Designing a nanobody against yeast YDL144C

The target is the uncharacterized Saccharomyces cerevisiae protein YDL144C: MSRILVIGAGGVGVITALSLWLKKESDVSLVVRSDYDRVLKHGYTIESCDYGRLEGWRPHHIYSSVEDAASAADNQGYNYIVVTTKNIIDGPVNSRVSNIIRPVLEKNKELHGPQLTTHILLVQNGIDIEKEIWAEFPREQYRYTVLSGIQLIGSTKIGSGHISQVGQDHLSCGAFDPQDAAAIQAANDFVRMYSNEGQNFVEFDPRVRYSRWKKLLYNAAINTSTALVGLDVPRCLEFGVNKKSTEIEVFHPAMREIIAIAASEGIIIEEEFITMFTEITRKKVFKPSMCVDCEKGQLMELEVILGNPIRIAKRNGVATPTLSILYNLLVLVQAKLKERKGLLKFDEKTATLVDE

The starting nanobody, numbered sequentially along its chain, is: EVQLVESGGGLVKPGGSLRLSCAASGFTFSDYAAAWFRQAPGKEREFVSAISSGGRTVYADSVKGRFTISRDNAKNSLYLQMNSLRAEDTAVYYCAAKTPKPYKWGQYDYWGQGTLVTVSS

Co-folded model of the target and the binder:
């Protein structure tokens, strides 16, 4: 029975833990930070379009921190670390994925040395998210694989210990390194452990980088635009000049720039996906995840969705006029969010940042 | 030995046309994505166009509609047809190919020496 640690107890993380728990093939642990005491006493209330309504639900184990999960007296080593947290690389240093997972990797190595290979599944948005892991954990010192989880799900934490899932769970799981047989096997095993016989849609992804660049068309053009203006997708499209300017002058140019950047990295994405991603939420009155994060006062995944592709574009000589405007305006929105959280201070007497 | 050798560069007047060729040897070219990049004097290298092993194409906005990338896998060759040339197209043009090496995902591994294109009156 695989021992799985899910890190992140937002809408995605809780549903991930629930799906694994329902399959009854895994020992499921969940790191629950701010809601720990509430969930310990009362469990989760879950309203899921896939899995039904649950009251008082807990996975097999809950912890208030990753450190506590790693230090638990009954910890026999985790086979999988599933990271569902937002990847805010411009945020606090302790929010970096390498720092988050380090206690578990160190404990697994202490317990098993080279006999346990740790499978790190990144269920996070963006591109180049795996590079930090490879840089921080040299293969001569650590036994691990890095897996990609692309999850298309409409799941939100709507209150302490309360999860609402209104969008069906679709997971694509694969190896970042397509030549790593252990990673490919681990991804296929995870697909099997996560699948719940028609209640969700789970598949192995043989082309992880292609899939992430493809999804980035939506994230870099639509998530970003909706977050800037605080509107759902149908409103963004209907409010445009002549009901056309948003898609013609913002969404499509941003998506074309992403396609060119991907091509400069050797990844060819079909132009018909521009139309497909523009249309899939045209009639669905909801706000994409970045817009929701911004409205909740949470930091955005700005660097992995826009910053990383723009840096690649600069290296490869790809023009990004649309993406650069979106990015620079969102940097200001992110700074506003940081200021509200006390992570950034502005001295109004001098009109300058404090500690600059 | 892996080699990419560009040819077809030269001097051309604005509005003119030029066809670049890239001959590949030492590997199975048909399995690889291929691309053209260019670098003007004193400027950084910039992406021009790419073609997948299956023939799908992508163009930088600055050249779309004027340049056509193509490949002939039987001849292990990559081509760039450049029409309606402008002074800003003046650069050394490089052919590149991407290997399926996992630690070099998204990067072009093999590069030619370049061929100079000058667009001038």
């Amino acid at each position: 029975m695989s021992r799985i640690l899910v890190i992140g107890a937002g809408g995605v993380g809780v549903i991930t833990a629930l799906s694994l728990w329902l399959k009854k093939e895994s020992d499921v642990s969940l790191v629950v930070r701010s809601d720990y005491d509430r969930v310990l006493k009362h469990g989760y209330t879950i309203e899921s379009c896939d899995y039904g309504r649950l009251e008082g639900w807990r996975p097999h184990h809950i912890y208030s921190s990753v450190e506590d999960a790693a230090s638990a007296a009954d910890n026999q080593g985790y086979n999988y670390i599933v990271v569902t947290t937002k990847n805010i690389i411009d945020g606090p240093v302790n929010s970096r994925v390498s720092n988050i997972i380090r206690p578990v990797l160190e404990k697994n190595k202490e317990l098993h040395g080279p006999q346990l290979t740790t499978h790190i599944l990144l269920v996070q948005n963006g591109i180049d998210i795996e590079k930090e892991i490879w840089a921080e954990f040299p293969r001569e010192q650590y036994r691990y694989t890095v897996l990609s989880g692309i999850q298309l799900i409409g799941s939100t934490k709507i209150g302490s210990g309360h999860i609402s899932q209104v969008g069906q769970d679709h997971l694509s799981c694969g190896a970042f390194d397509p030549q790593d047989a252990a990673a490919i096997q681990a991804a296929n095993d995870f697909v099997r452990m996560y699948s719940n016989e028609g209640q969700n849609f789970v598949e192995f992804d043989p082309r992880v980088r292609y899939s992430r660049w493809k999804k980035l068309l939506y994230n870099a053009a639509i998530n970003t635009s909706t977050a800037l203006v605080g509107l759902d997708v149908p409103r963004c499209l209907e409010f445009g000049v002549n009901k056309k300017s948003t898609e013609i002058e913002v969404f499509h140019p941003a998506m074309r720039e992403i396609i060119a950047i991907a091509a400069s990295e050797g990844i060819i994405i079909e132009e018909e996906f521009i139309t497909m991603f523009t249309e899939i939420t045209r009639k669905k009155v909801f706000k994409p995840s970045m817009c929701v994060d911004c409205e909740k006062g949470q930091l955005m995944e700005l660097e992995v969705i826009l910053g990383n592709p723009i840096r690649i574009a600069k290296r490869n000589g790809v023009a990004t006029p649309t993406l650069s405007i979106l990015y620079n305006l969102l940097v200001l929105v992110q700074a506003k969010l940081k200021e509200r959280k006390g992570l950034l201070k502005f001295d109004e007497k001098t009109a300058t940042l404090v500690d600059e | 030995e892996v080699q990419l050798v560009e040819s077809g560069g030269g001097l051309v007047k604005p509005g003119g046309s030029l066809r670049l060729s890239c001959a590949a040897s030492g590997f199975t070219f048909s399995d690889y994505a291929a691309a053209w990049f260019r670098q003007a004097p004193g400027k950084e290298r910039e992406f021009v166009s790419a073609i997948s092993s299956g023939g799908r194409t992508v163009y930088a906005d600055s050249v779309k509609g004027r340049f056509t990338i193509s490949r002939d896998n039987a001849k292990n060759s990559l081509y760039l047809q450049m029409n309606s040339l402008r002074a800003e197209d003046t650069a050394v043009y490089y052919c590149a190919a991407k290997t399926p090496k996992p630690y070099k995902w998204g990067q072009y591994d093999y590069w030619g020496q370049g061929t100079l294109v000058t667009v001038s009156s």

Everything said here about structures and binding comes from computed predictions, not from measurements.

What happens when G106→Q adds a polar side chain to the nanobody's CDR3 loop? Affinity is expected to stay about the same, so the starting design remains the reference, the best design so far. Glycine only grazes target R209, E265 and G266, whereas glutamine rests against R209 and I267 and forms a backbone hydrogen bond with G266. Framework F47 loses its backbone bond to target G317, which may offset the gain.

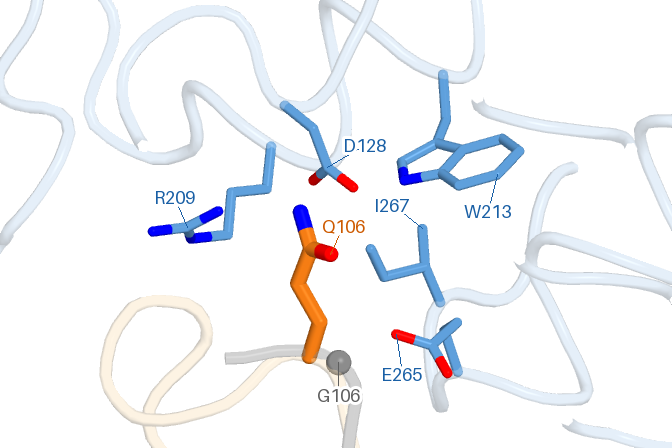
G106→Q, with the old residue in gray, the new one in orange, and target residues including R209, E265 and I267 in blue. The close-ups each come from a single predicted structure, whose polar contacts are dashed; the text goes by what most predictions agree on, which may be fewer bonds.

What does P102→T, also in CDR3, do? This replacement is expected to enhance affinity greatly, and it enters the reference. Proline lies against target P178 and Q179, while threonine only brushes them. Its neighbor Y103, however, now hydrogen-bonds to target E130 and sits against E130 and R209. Removing proline's backbone constraint may let the loop put that tyrosine to use.

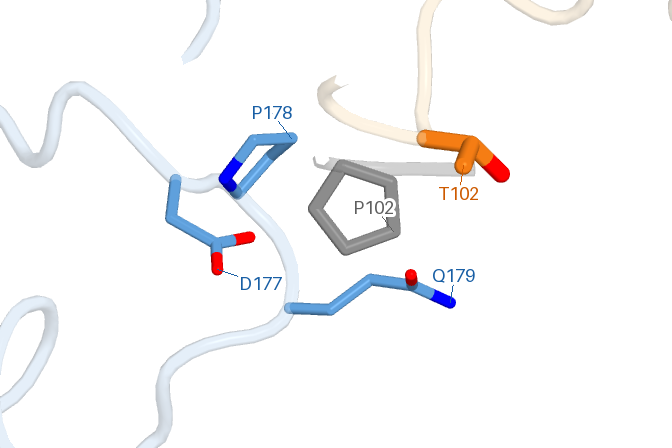
P102→T beside target D177, P178 and Q179.

How does the CDR3 pair K104→L/Y108→W fare? A large reduction in affinity is expected, and neither replacement is kept. Position 104 scarcely reaches target R209 with either side chain. Binder Y108 hydrogen-bonds to the backbone of target A263 and G266; tryptophan bonds to that of S264 instead and covers less of this stretch. Framework F37 and F47 also lose contacts, although Y103 and W105 gain some. The trial cannot tell us which replacement is responsible.

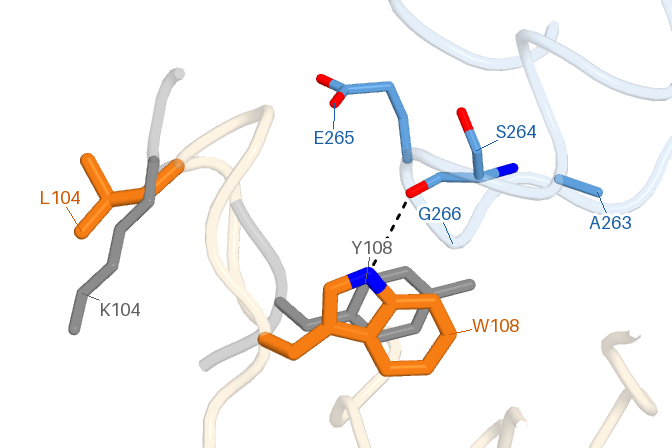
K104→L/Y108→W with target A263, S264, E265 and G266.

What about I51→W/Y103→I/Y108→W, spanning CDR2 and CDR3? The combination is expected to reduce affinity sharply, so the reference stands. No reliable placement of the nanobody emerges, leaving only the old contacts to reason from. Binder Y103 hydrogen-bonds to target E130 and lies against W134, D177 and R209, and isoleucine offers neither its hydroxyl nor its ring. That loss is a plausible cause, but either new tryptophan could contribute.

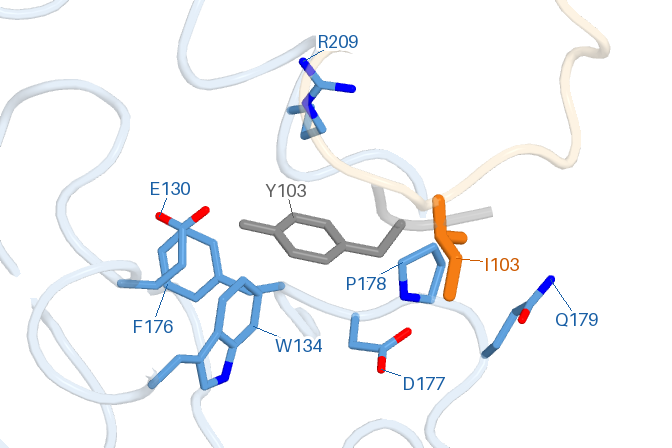
Y103→I among target residues including E130, W134, D177 and R209.

Suppose each CDR changes at once, with A33→Y/R56→K/K98→L: what follows? Expected affinity falls steeply, and the set is dropped. In CDR1, tyrosine reaches target G266 and I268, where alanine hardly made contact. But in CDR2, lysine fails to keep arginine's salt bridge to target E270, and in CDR3, leucine gives up contact with target E265. Binder Y108 also loses its bond to target G266. Weaker pairing with these acidic residues may outweigh the added packing.

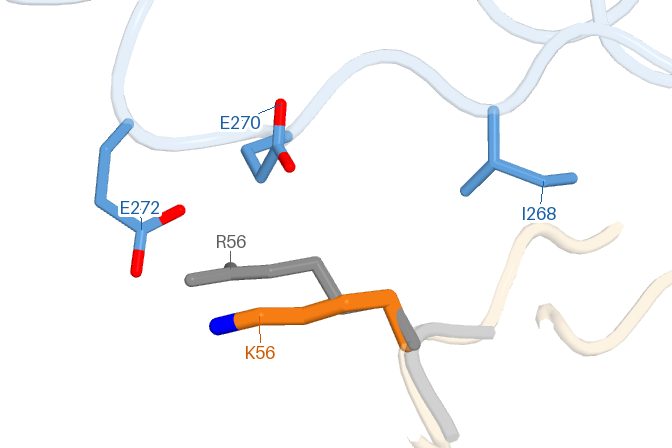
R56→K near target I268, E270 and E272.

Where does T99→N/G106→H/Y108→W, all within CDR3, lead? It is expected to enhance affinity, and all three replacements join the reference. Position 99 has no lasting target contact before or after. Glycine 106 offered only a backbone bond to target E265, whereas histidine hydrogen-bonds to the acidic D128 and E265 and lies against I312 and R315. Binder W108 again bonds to the backbone of target S264, this time keeping contact along S264, E265 and G266. Tryptophan is therefore acceptable here, though no single replacement can claim the gain.

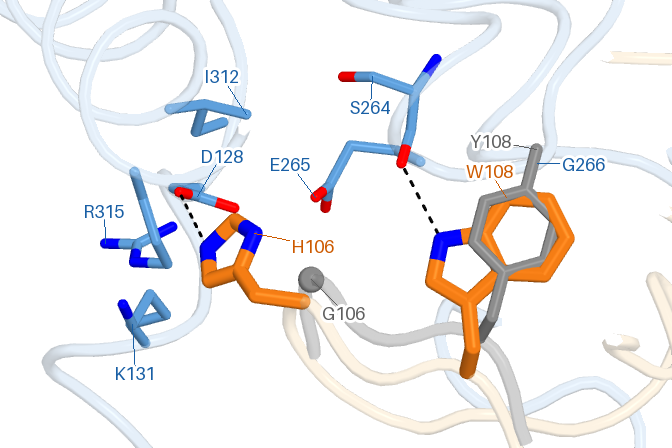
G106→H/Y108→W with target residues including D128, S264, E265 and R315.

What comes of placing aromatic rings in CDR2 and CDR3 with I51→Y/K101→F? They are expected to reduce affinity greatly and are discarded. Tyrosine loses isoleucine's faint contact with target I268, and phenylalanine, like lysine, only skims target P178 and Q179. Meanwhile binder F37 comes away from target S264, and binder T102 from Q179. These modest shifts do not readily explain so large a drop.

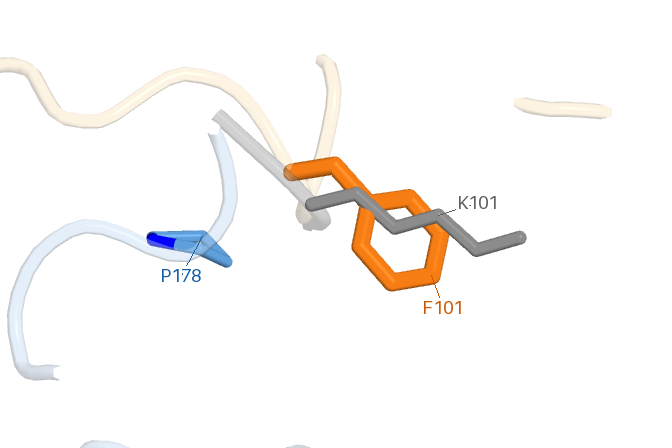
K101→F next to target P178.

How does the design respond to D61→E/K104→P/H106→G? Here affinity is expected to be much reduced, and the reference is retained. Neither framework position 61 nor CDR3 position 104 holds a steady target contact, and glycine removes histidine's side-chain bonds. Elsewhere, binder R56 loses its salt bridge to target E270, and binder Y103 its hydrogen bond to target E130. Proline may reshape the loop beside Y103, though this trial does not isolate it.

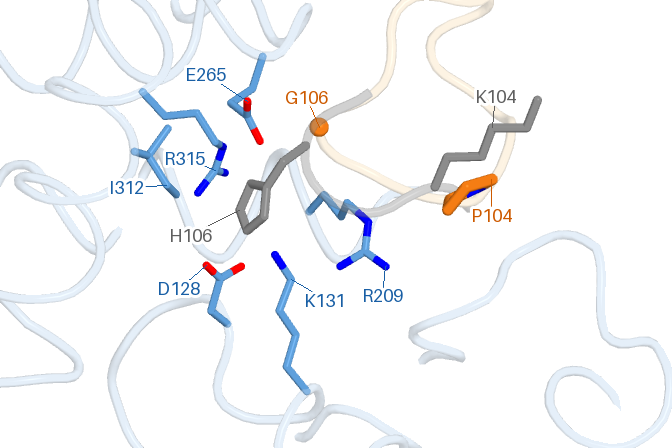
K104→P/H106→G with target residues including D128, R209, E265 and R315.

And if that glycine comes with CDR1 changes instead, as A33→V/A34→M/H106→G? A slight enhancement of affinity is expected, making this the new reference. Valine's small, branched side chain settles against target G266 and I268, while position 34 stays out of steady contact. Glycine gives up the bonds to target D128 and E265. The added hydrophobic contact may compensate, and the result suggests that losing histidine does not alone explain the previous trial.

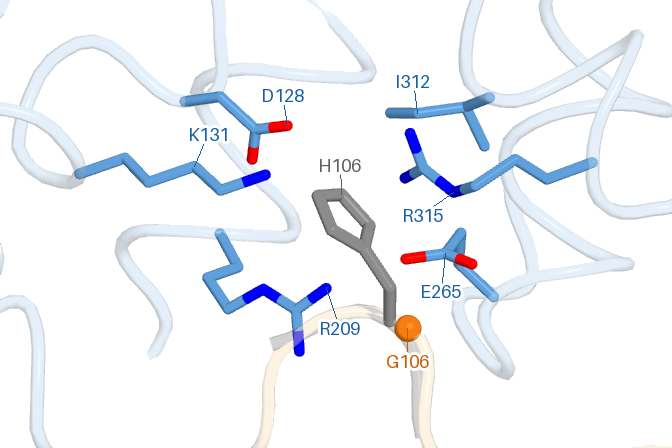
H106→G near target D128, E265, I312 and R315.

What, then, does G106→H do by itself? It is expected to leave affinity essentially unchanged, so glycine stays. Where glycine only grazed target E265, histidine hydrogen-bonds to D128, E265 and R315 and touches I312. Polar groups must shed water to bond with each other, and that cost may cancel the benefit. A richer set of contacts need not mean tighter predicted binding.

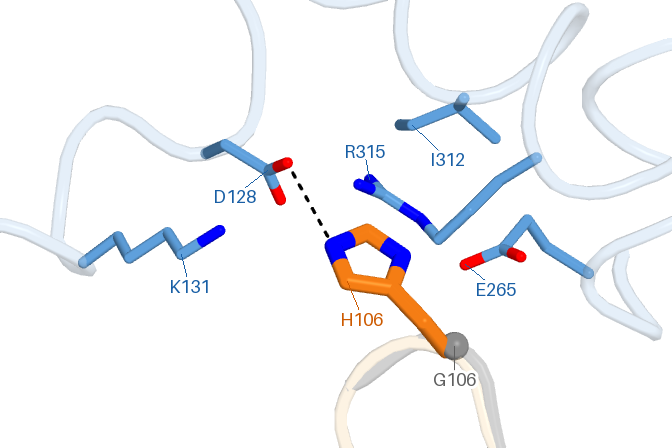
G106→H with target D128, K131, E265, I312 and R315.

What is the effect of a smaller CDR3 ring, W105→F? Little change in affinity is expected, and the reference keeps tryptophan. Both rings lie against target K131 and W134. Phenylalanine also meets D128 and E130, while binder T102 slips away from target Q179. This patch seems to accept either aromatic side chain.

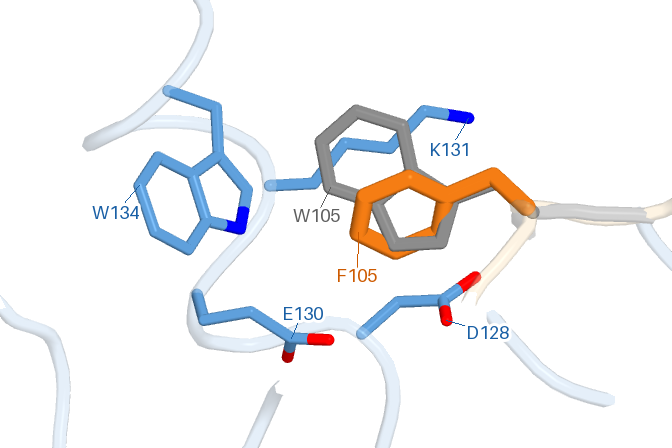
W105→F beside target D128, E130, K131 and W134.

How about V58→L/Y103→H, in CDR2 and CDR3? This pair is expected to reduce affinity severely and is not carried forward. The modelled complex is too uncertain for new contacts to be read. In the reference, V58 fits against the hydrophobic target residues I259, A263 and I268, while Y103 bonds to target E130 and nestles among W134, F176, D177, P178 and R209. Leucine may crowd the first site, or histidine may be too short to span the second.

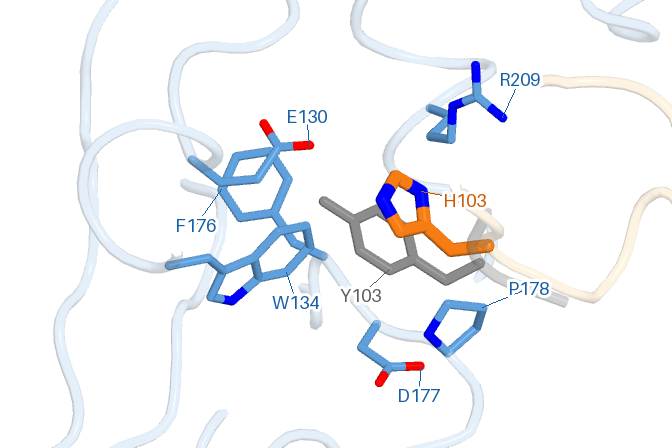
Y103→H among target E130, W134, F176, D177, P178 and R209.

What if CDR2 gains a negative charge as histidine returns to CDR3, in G54→E/G106→H? Expected affinity holds roughly level, and the reference is unchanged. Position 54 makes no stable target contact either way. Histidine reaches beyond glycine to bond with target D128, K131 and E265, but binder R56 loses its salt bridge, which in this reference is with target E272. Again the added bonds bring no evident net benefit.

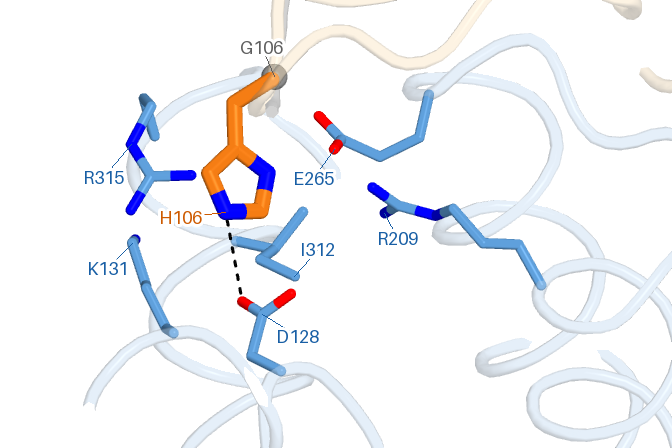
G106→H near target residues including D128, K131 and E265.

What would you predict for M34→A/K104→R/G106→H, in CDR1 and CDR3? No appreciable shift in affinity is expected, so these replacements are left out. Alanine 34, like methionine, has no steady target contact, and arginine 104, like lysine, only brushes target R209. Histidine once more bonds to target D128 and E265. Since M34 appears dispensable, V33 is the likelier source of the earlier slight gain, although it is never tested alone.

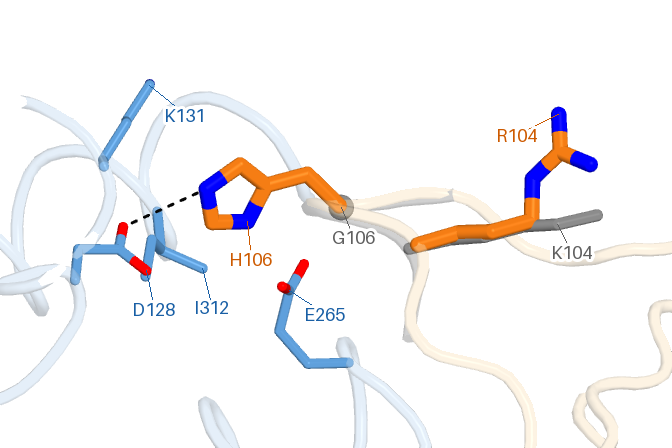
K104→R/G106→H with target D128, K131, E265 and I312.

The best design overall carries A33→V/A34→M/T99→N/P102→T/Y108→W. Its interface is confidently modelled, and its affinity is expected to be greatly enhanced over the start. Its sequence is: EVQLVESGGGLVKPGGSLRLSCAASGFTFSDYVMAWFRQAPGKEREFVSAISSGGRTVYADSVKGRFTISRDNAKNSLYLQMNSLRAEDTAVYYCAAKNPKTYKWGQWDYWGQGTLVTVSS

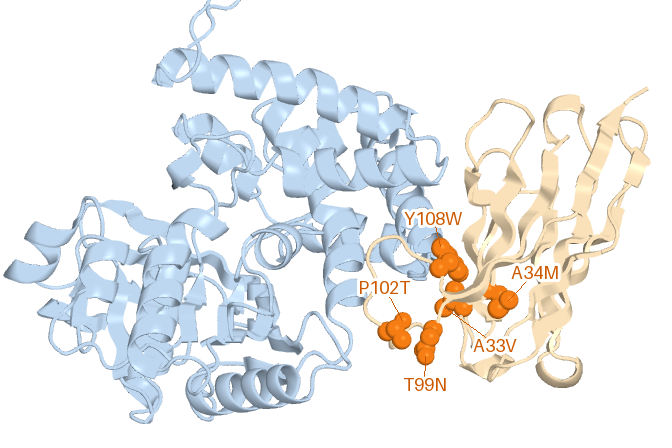
The whole final complex, with the target in pale blue, the nanobody in pale orange, and side chains that differ from the start as orange spheres.

So what does this target want from a binder? In CDR3, the predictions favor threonine over proline at 102, the one gain traced to a single replacement, and a tyrosine at 103 that bonds to target E130 and lies among W134, F176 and R209. They accept tryptophan or phenylalanine at binder position 105, against target K131 and W134, and tryptophan at 108, along target S264 to G266. Glycine suffices at binder position 106, where added polar side chains alone bring no clear advantage.

Outside CDR3, the favored design sets compact hydrophobic residues, V33 and V58, around target I268, and framework F37 and F47 against target S264. Its positive R56 and K64 pair with the target's acidic stretch from E270 to E272.

The predictions disfavor combinations that replace binder Y103, put large rings at 33, 51 or 101, place leucine or proline at 104, enlarge V58, or exchange R56 and K98. Each of these changes comes with others, so they are warnings rather than individually established causes.